# Minibinder edits against a Rhodobacterales phage tail assembly chaperone

The target is a phage tail assembly chaperone protein from Rhodobacterales.

Target sequence: MKFDISHEGRTTLSTTREDAVALGYPEQAIADAERGVRKEAVKAECRRRIYSAASAETQMNMATAGAVISAKETNARTEDEASILSGLDDAIGWVAQMRSRVTELADDATLDIHDDANWPPLPDRARDVVAKF

Starting binder sequence: DELIKEIKEVAKEIAEKYPKAKVPVIKLVYAVFFLGAEEEVEEKLEKLKKDPDVSDEAKKLIEKLMKLVKKYVKEINQ

This is the structural model for those sequences.
């Protein structure tokens, strides 16, 4: 792992833990720099997984559908439209769970962020709605 | 989540006070929840606030929504 590190006005770019130790950086500064690199990798993997489930275009189409359906009186909605709103709520919850997982994975370097088991699964109702757009 | 609920409630109030913006505001709320698109949402809400048809009451609600959106995006990115 390579990282940038700054401490007390000193900056070293693209270094390793070994070199940062040899350069005299304190352990806390090194651990913080390593955690920052891991957190950015976890954020990128979270984003990749969200967009793999639904492209940015699909997500915006879902947002438009949600807005159009939500603008109707409840009694004017079809069963399909009500089902879409239910799946959209599940998708919102799933995205929130995905983003919450970022902090947990960033804080535990023993976990493989590329392992599907470390991420919440997309709920079936959300998956069904995503497939419509 | 209490913040998601509060954002939904404020968006509903805006839609009631400023019906012309109902669809655009609800769409922006979904965009925040799905994409975390804070910059685009803030830009669009600022434009809505400047609409001469917007009452002072609706402007205050839009400002409140902007603050809640910023808080939400900060919490999910911390």

All structures and binding outcomes here are computed predictions, with no measurements behind them.

## Binder helix 2 and the target helices it faces

The first design makes the edit Y30W in binder helix 2, where the tyrosine rests against target A63, G66, L88 and I92. Our model suggests that Y30W severely hinders recognition of the target. No reliable bound arrangement emerges, so the new contacts are unknown, but the indole may be too bulky for this space. The starting sequence remains the parent, the best design so far, on which the next edit is made.

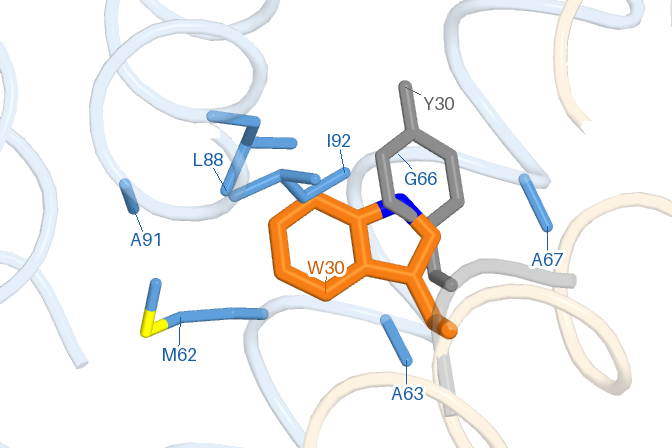
Y30W near target A63, G66, L88 and I92, with the old side chain in gray, the new one in orange and target residues in blue. Here and below, any dashes link polar atoms that lie close in one sampled model; the text follows the consensus of the predictions, so the two can differ.

F34L changes a residue one turn along the helix, which touches target M62, A63, A91 and I92 and makes a backbone hydrogen bond to target R99. With F34L, the binder is predicted to bind more tightly. The leucine keeps the links to A91, I92 and R99 and trades M62 and A63 for target Q59. Binder Y30 gains contact with target A67 and a hydrogen bond to target S70, while binder L35 reaches target A56. A smaller hydrophobic side chain may let the helix settle more snugly. F34L is carried forward.

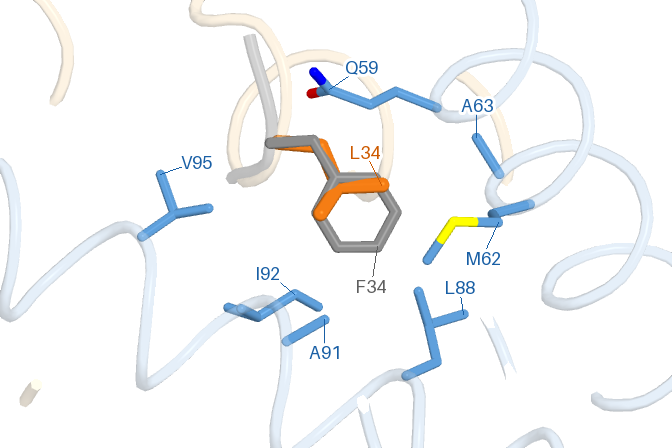
F34L among target Q59, M62, A63, A91 and I92.

I26K puts a charge where the isoleucine of helix 2 meets target A67 and S70. The modelled grip on the target neither tightens nor loosens appreciably. The lysine keeps both contacts and adds target A71, while binder Y30 loses its hydrogen bond to S70. These changes may offset each other, and the edit is not kept.

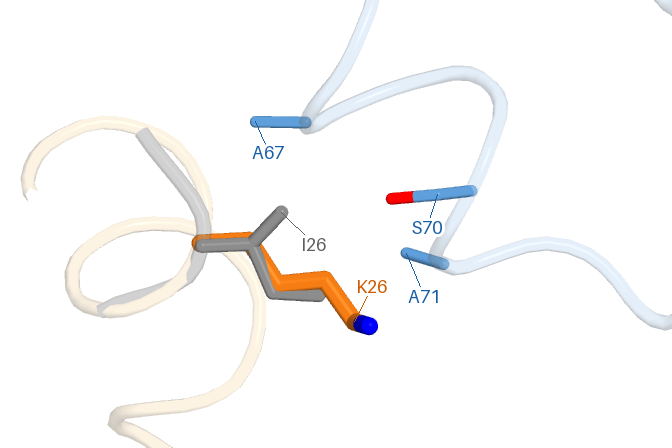
I26K beside target A67, S70 and A71.

K22D reverses the charge of a residue early in helix 2 that leans on target A71. Relative to the parent, K22D gives a much poorer predicted binder. The aspartate only grazes A71, although binder L35 gains a backbone hydrogen bond to target R99. Either the shorter reach or the negative charge could be responsible. K22 stays.

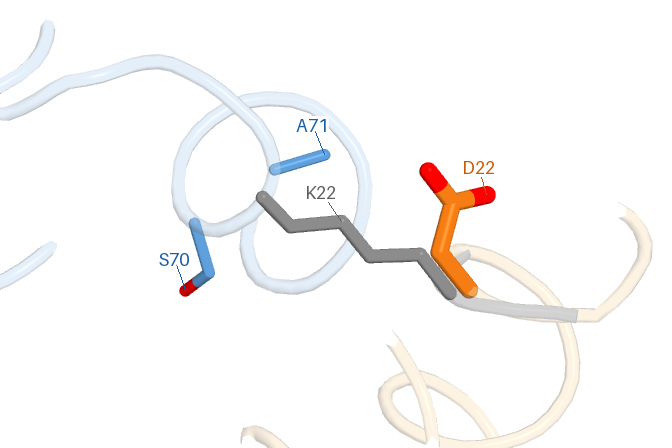
K22D next to target S70 and A71.

## The hydrophobic face of helix 2

L34W enlarges the leucine that contacts target Q59, A91 and I92 and bonds through its backbone to target R99. In the prediction, this design falls far short of the parent. Its placement on the target is uncertain, plausibly because the site cannot house a double ring. L34 stays.

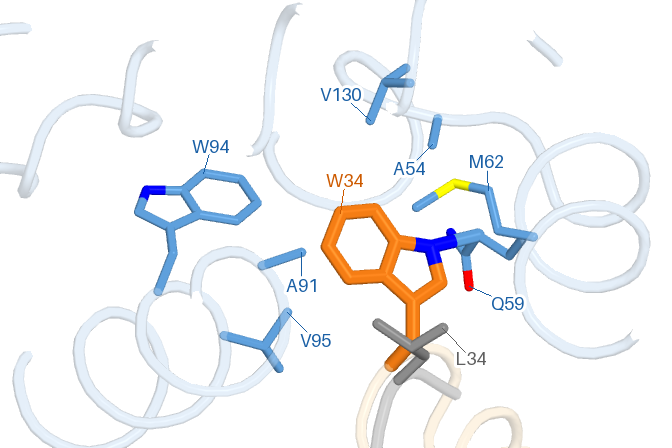
L34W with target Q59, M62, A91, W94 and V95.

L34V shortens the same leucine, which lies against target Q59, A91 and I92. The model suggests that L34V greatly impairs recognition of the target. Again there is no dependable complex to inspect. Valine may be too short to fill the site, and its branching next to the backbone is less favorable in a helix. The parent is unchanged.

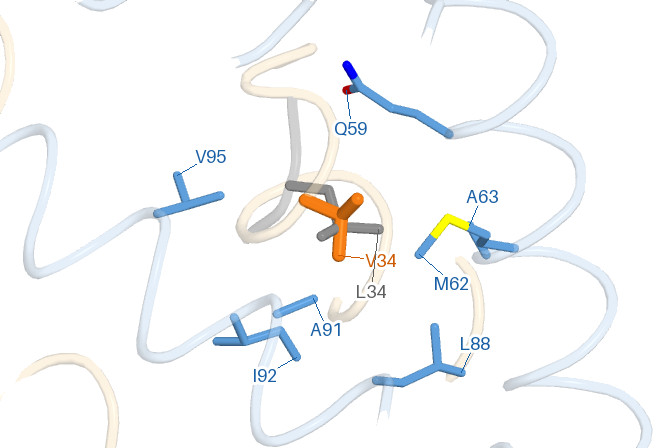
L34V among target Q59, M62, A91 and I92.

Y30V removes a ring that touches target A63, G66, A67, L88 and I92, along with the hydroxyl near its hydrogen-bond partner, target S70. With Y30V, the binder is expected to bind about as tightly as before. The valine retains only A63 and L88, which suggests that the tyrosine's wider contacts are dispensable and that this position accepts shrinking more readily than growth. Y30 is retained.

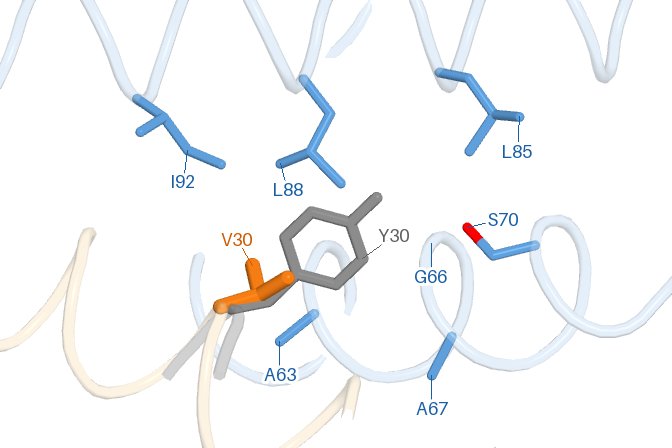
Y30V facing target A63, G66, A67, S70, L88 and I92.

A31I adds bulk to a helix 2 alanine that touches target M60. Relative to the parent, A31I yields a better predicted binder. M60 remains the only partner, so the gain probably comes from covering its flexible, nonpolar side chain more fully. The parent now carries F34L and A31I.

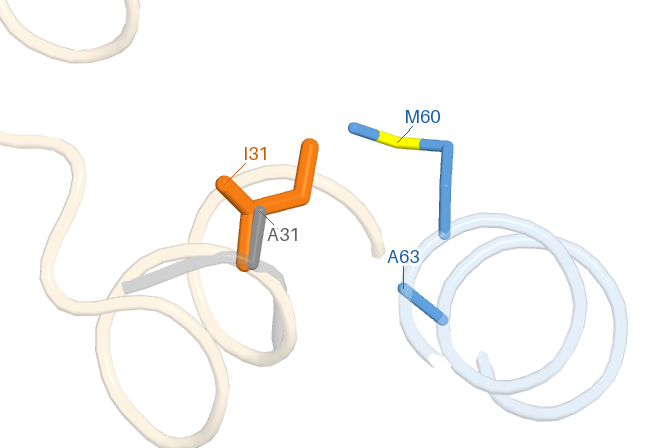
A31I beside target M60 and A63.

F33M replaces a helix 2 phenylalanine that sits on target I92 and makes a backbone hydrogen bond to target R99. This design underperforms the parent in predicted binding. The methionine still meets I92, but the R99 bond disappears, as does the backbone bond from binder N77 to target K43. A rigid ring may steady this region better than a flexible chain does. F33 stays.

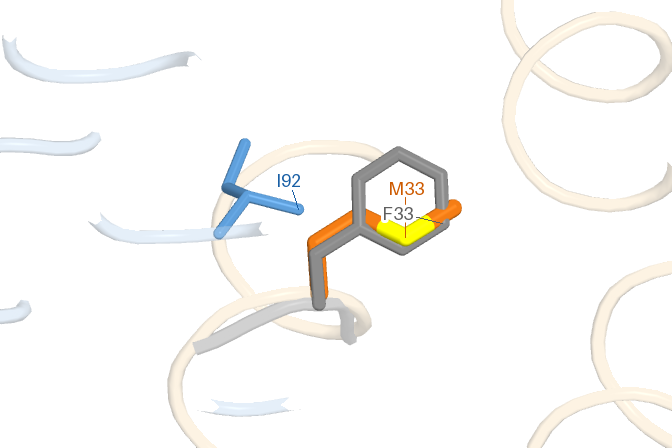
F33M against target I92.

I26K is next made on the current parent, where the isoleucine still contacts target A67 and S70. Our model suggests that the edit has little effect on recognition. As before, the lysine adds target A71 and binder Y30 loses its bond to S70. The hydrocarbon stem of lysine can probably stand in for isoleucine here. The edit is not adopted.

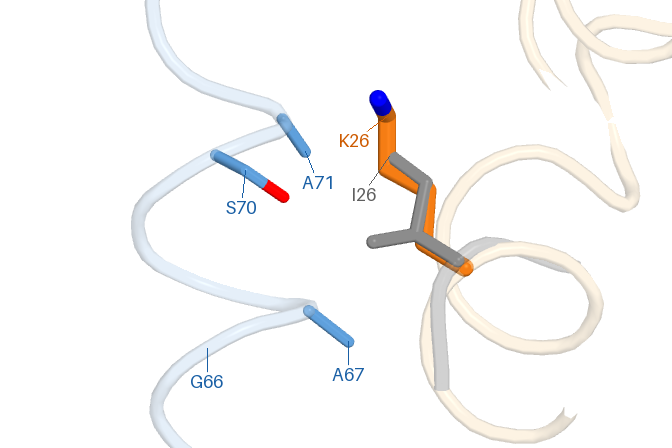
I26K near target G66, A67, S70 and A71.

## The binder's N-terminus and helix 1

D1S removes a negative charge from the binder's first residue, which lies in a loop with no lasting target contact. With D1S, the binder is predicted to bind about as tightly as the parent. The serine also stays clear of the target, which likely explains the result. D1 remains.

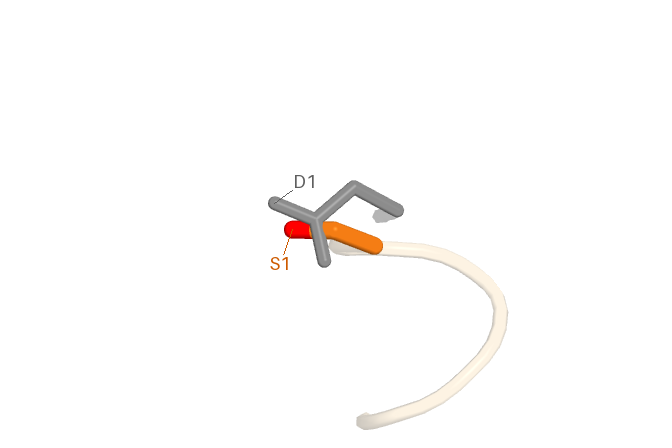
D1S, with no target residue close enough to be drawn.

K8M replaces the helix 1 lysine that forms a salt bridge with target D89. The computed grip of this variant is essentially unchanged. The methionine finds no stable partner, while binder I4 comes to rest on target I92. That contact may compensate, or the salt bridge may contribute little, as is common for those exposed to water. The parent keeps K8.

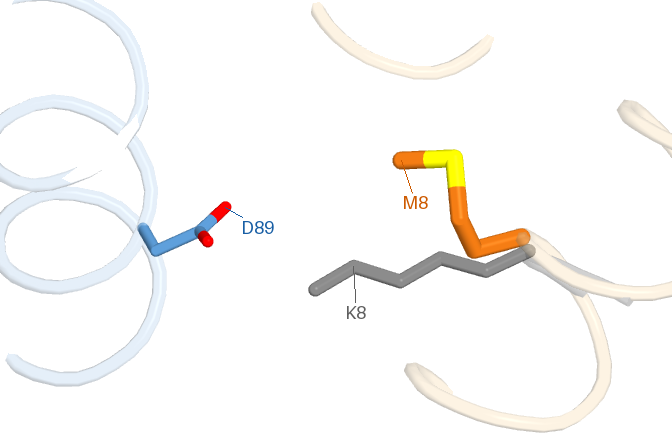
K8M near target D89.

## Side chains facing target M60, D89 and I92

I31F places an aromatic ring where the binder's isoleucine covers target M60. Relative to the parent, I31F makes a far poorer binder in the model. The ring still touches M60, but binder L35 shifts from target A56 to target Y51, and binder Q78 loses its backbone bond to target K39. Phenylalanine may exceed the room available and nudge the binder out of position. I31 stays.

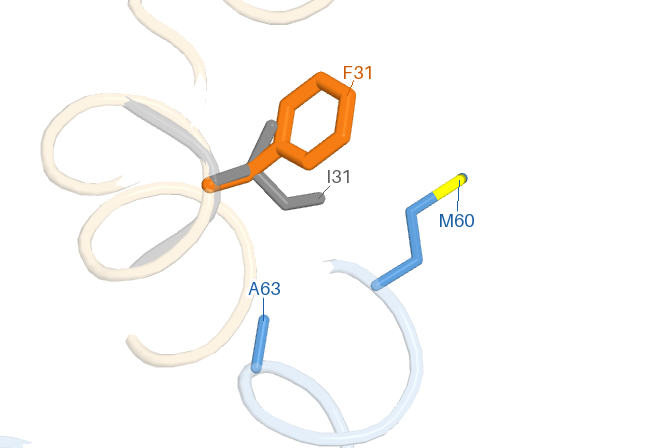
I31F beside target M60 and A63.

F33W enlarges the binder residue that lies on target I92 and bonds through its backbone to target R99. Predicted binding falls below that of the parent. The tryptophan preserves both interactions and binder L35 gains target Y51, so the contacts do not explain the decline. F33 is retained.

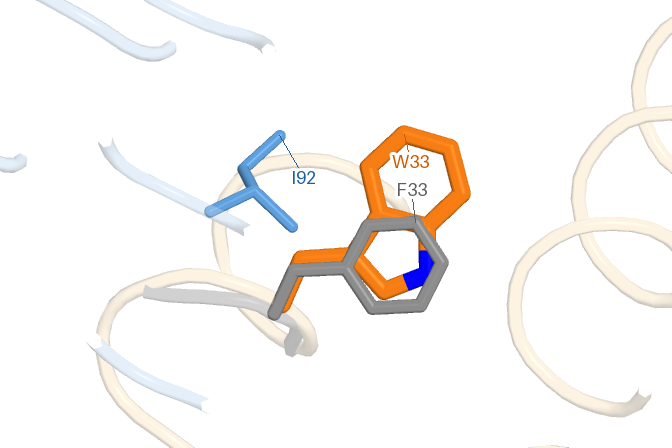
F33W against target I92.

L34H substitutes the leucine that, in the current parent, touches target L88, A91 and I92 and keeps its backbone bond to target R99. Our model suggests that L34H sharply hinders recognition of the target. The variant cannot be placed with confidence. Since phenylalanine is accommodated here, the likely problem is burial of histidine's polar nitrogens among nonpolar side chains. The edit is discarded.

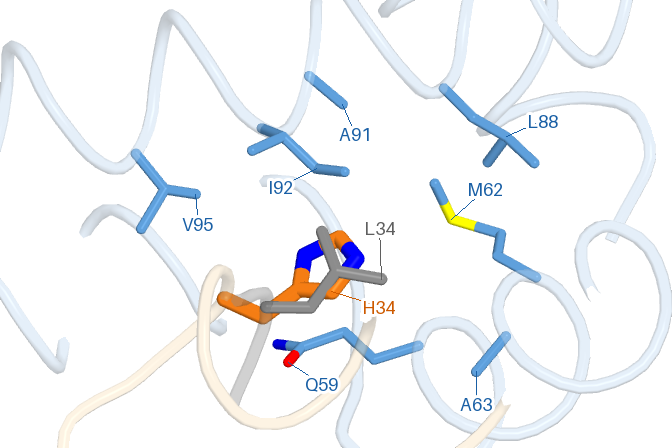
L34H among target Q59, L88, A91 and I92.

K8Q puts a neutral amide in place of the helix 1 lysine paired with target D89. With K8Q, the binder is expected to hold the target about as tightly. The glutamine makes no persistent contact, and binder Y30 loses its hydrogen bond to target S70. With no new contact to compensate, both polar interactions appear to be of minor importance. The parent is unchanged.

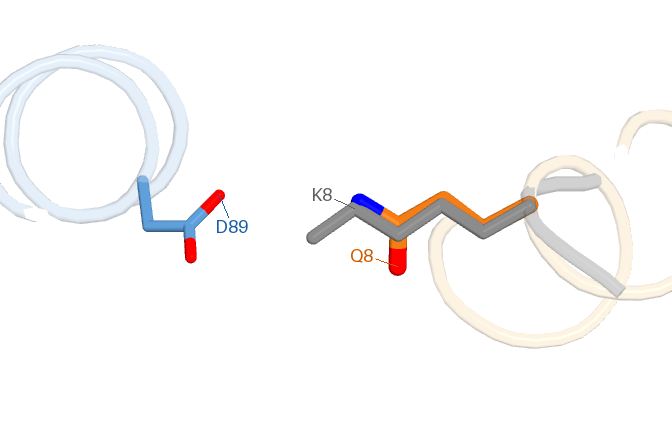
K8Q near target D89.

L34V is now made in the presence of I31, shortening the leucine that contacts target L88, A91 and I92. The predicted grip on the target loosens greatly. Once more no trustworthy complex emerges, suggesting that added bulk at binder position 31 cannot make up for a short side chain at 34. L34 stays.

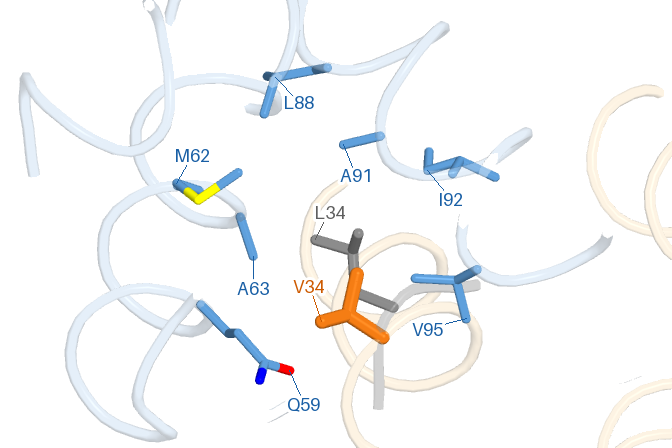
L34V with target L88, A91, I92 and V95.

## The interface as a whole

The best design overall carries F34L and A31I. It is predicted to bind far better than the starting binder, and its interface is modelled with confidence.

Final binder sequence: DELIKEIKEVAKEIAEKYPKAKVPVIKLVYIVFLLGAEEEVEEKLEKLKKDPDVSDEAKKLIEKLMKLVKKYVKEINQ

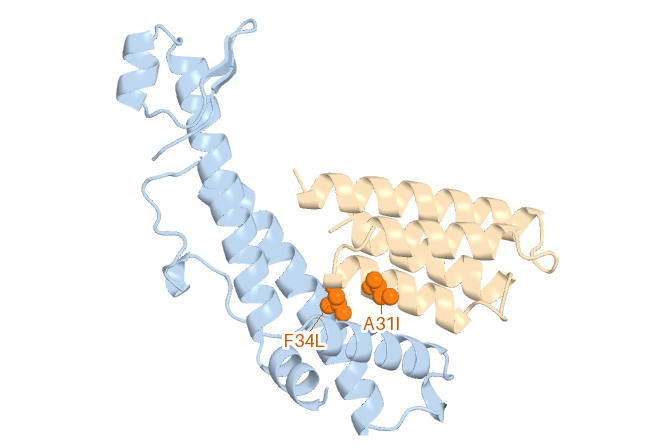
The final complex, with the target in pale blue, the binder in pale orange and the side chains that differ from the start as orange spheres.

The predictions favor a binder whose helix 2 lays hydrophobic side chains of closely matched size against the target's helices. Binder position 34 does best with leucine, facing target L88, A91 and I92. Phenylalanine serves less well, and valine, tryptophan and histidine are strongly disfavored. Position 31 prefers isoleucine over target M60, with alanine apparently too small and phenylalanine too large. Position 33 favors phenylalanine on target I92 over methionine or tryptophan.

Binder position 30 accepts tyrosine or valine but not tryptophan, and position 22 strongly favors lysine over aspartate beside target A71. Binder K27, L35 and the C-terminal residues also contact the target, but their preferences are untested. Positions 1, 8 and 26 tolerate the edits tried. The predicted gains come from medium-sized aliphatic side chains at 31 and 34, and the changes to avoid are oversized rings along this face, a short or polar residue at 34, and aspartate at 22.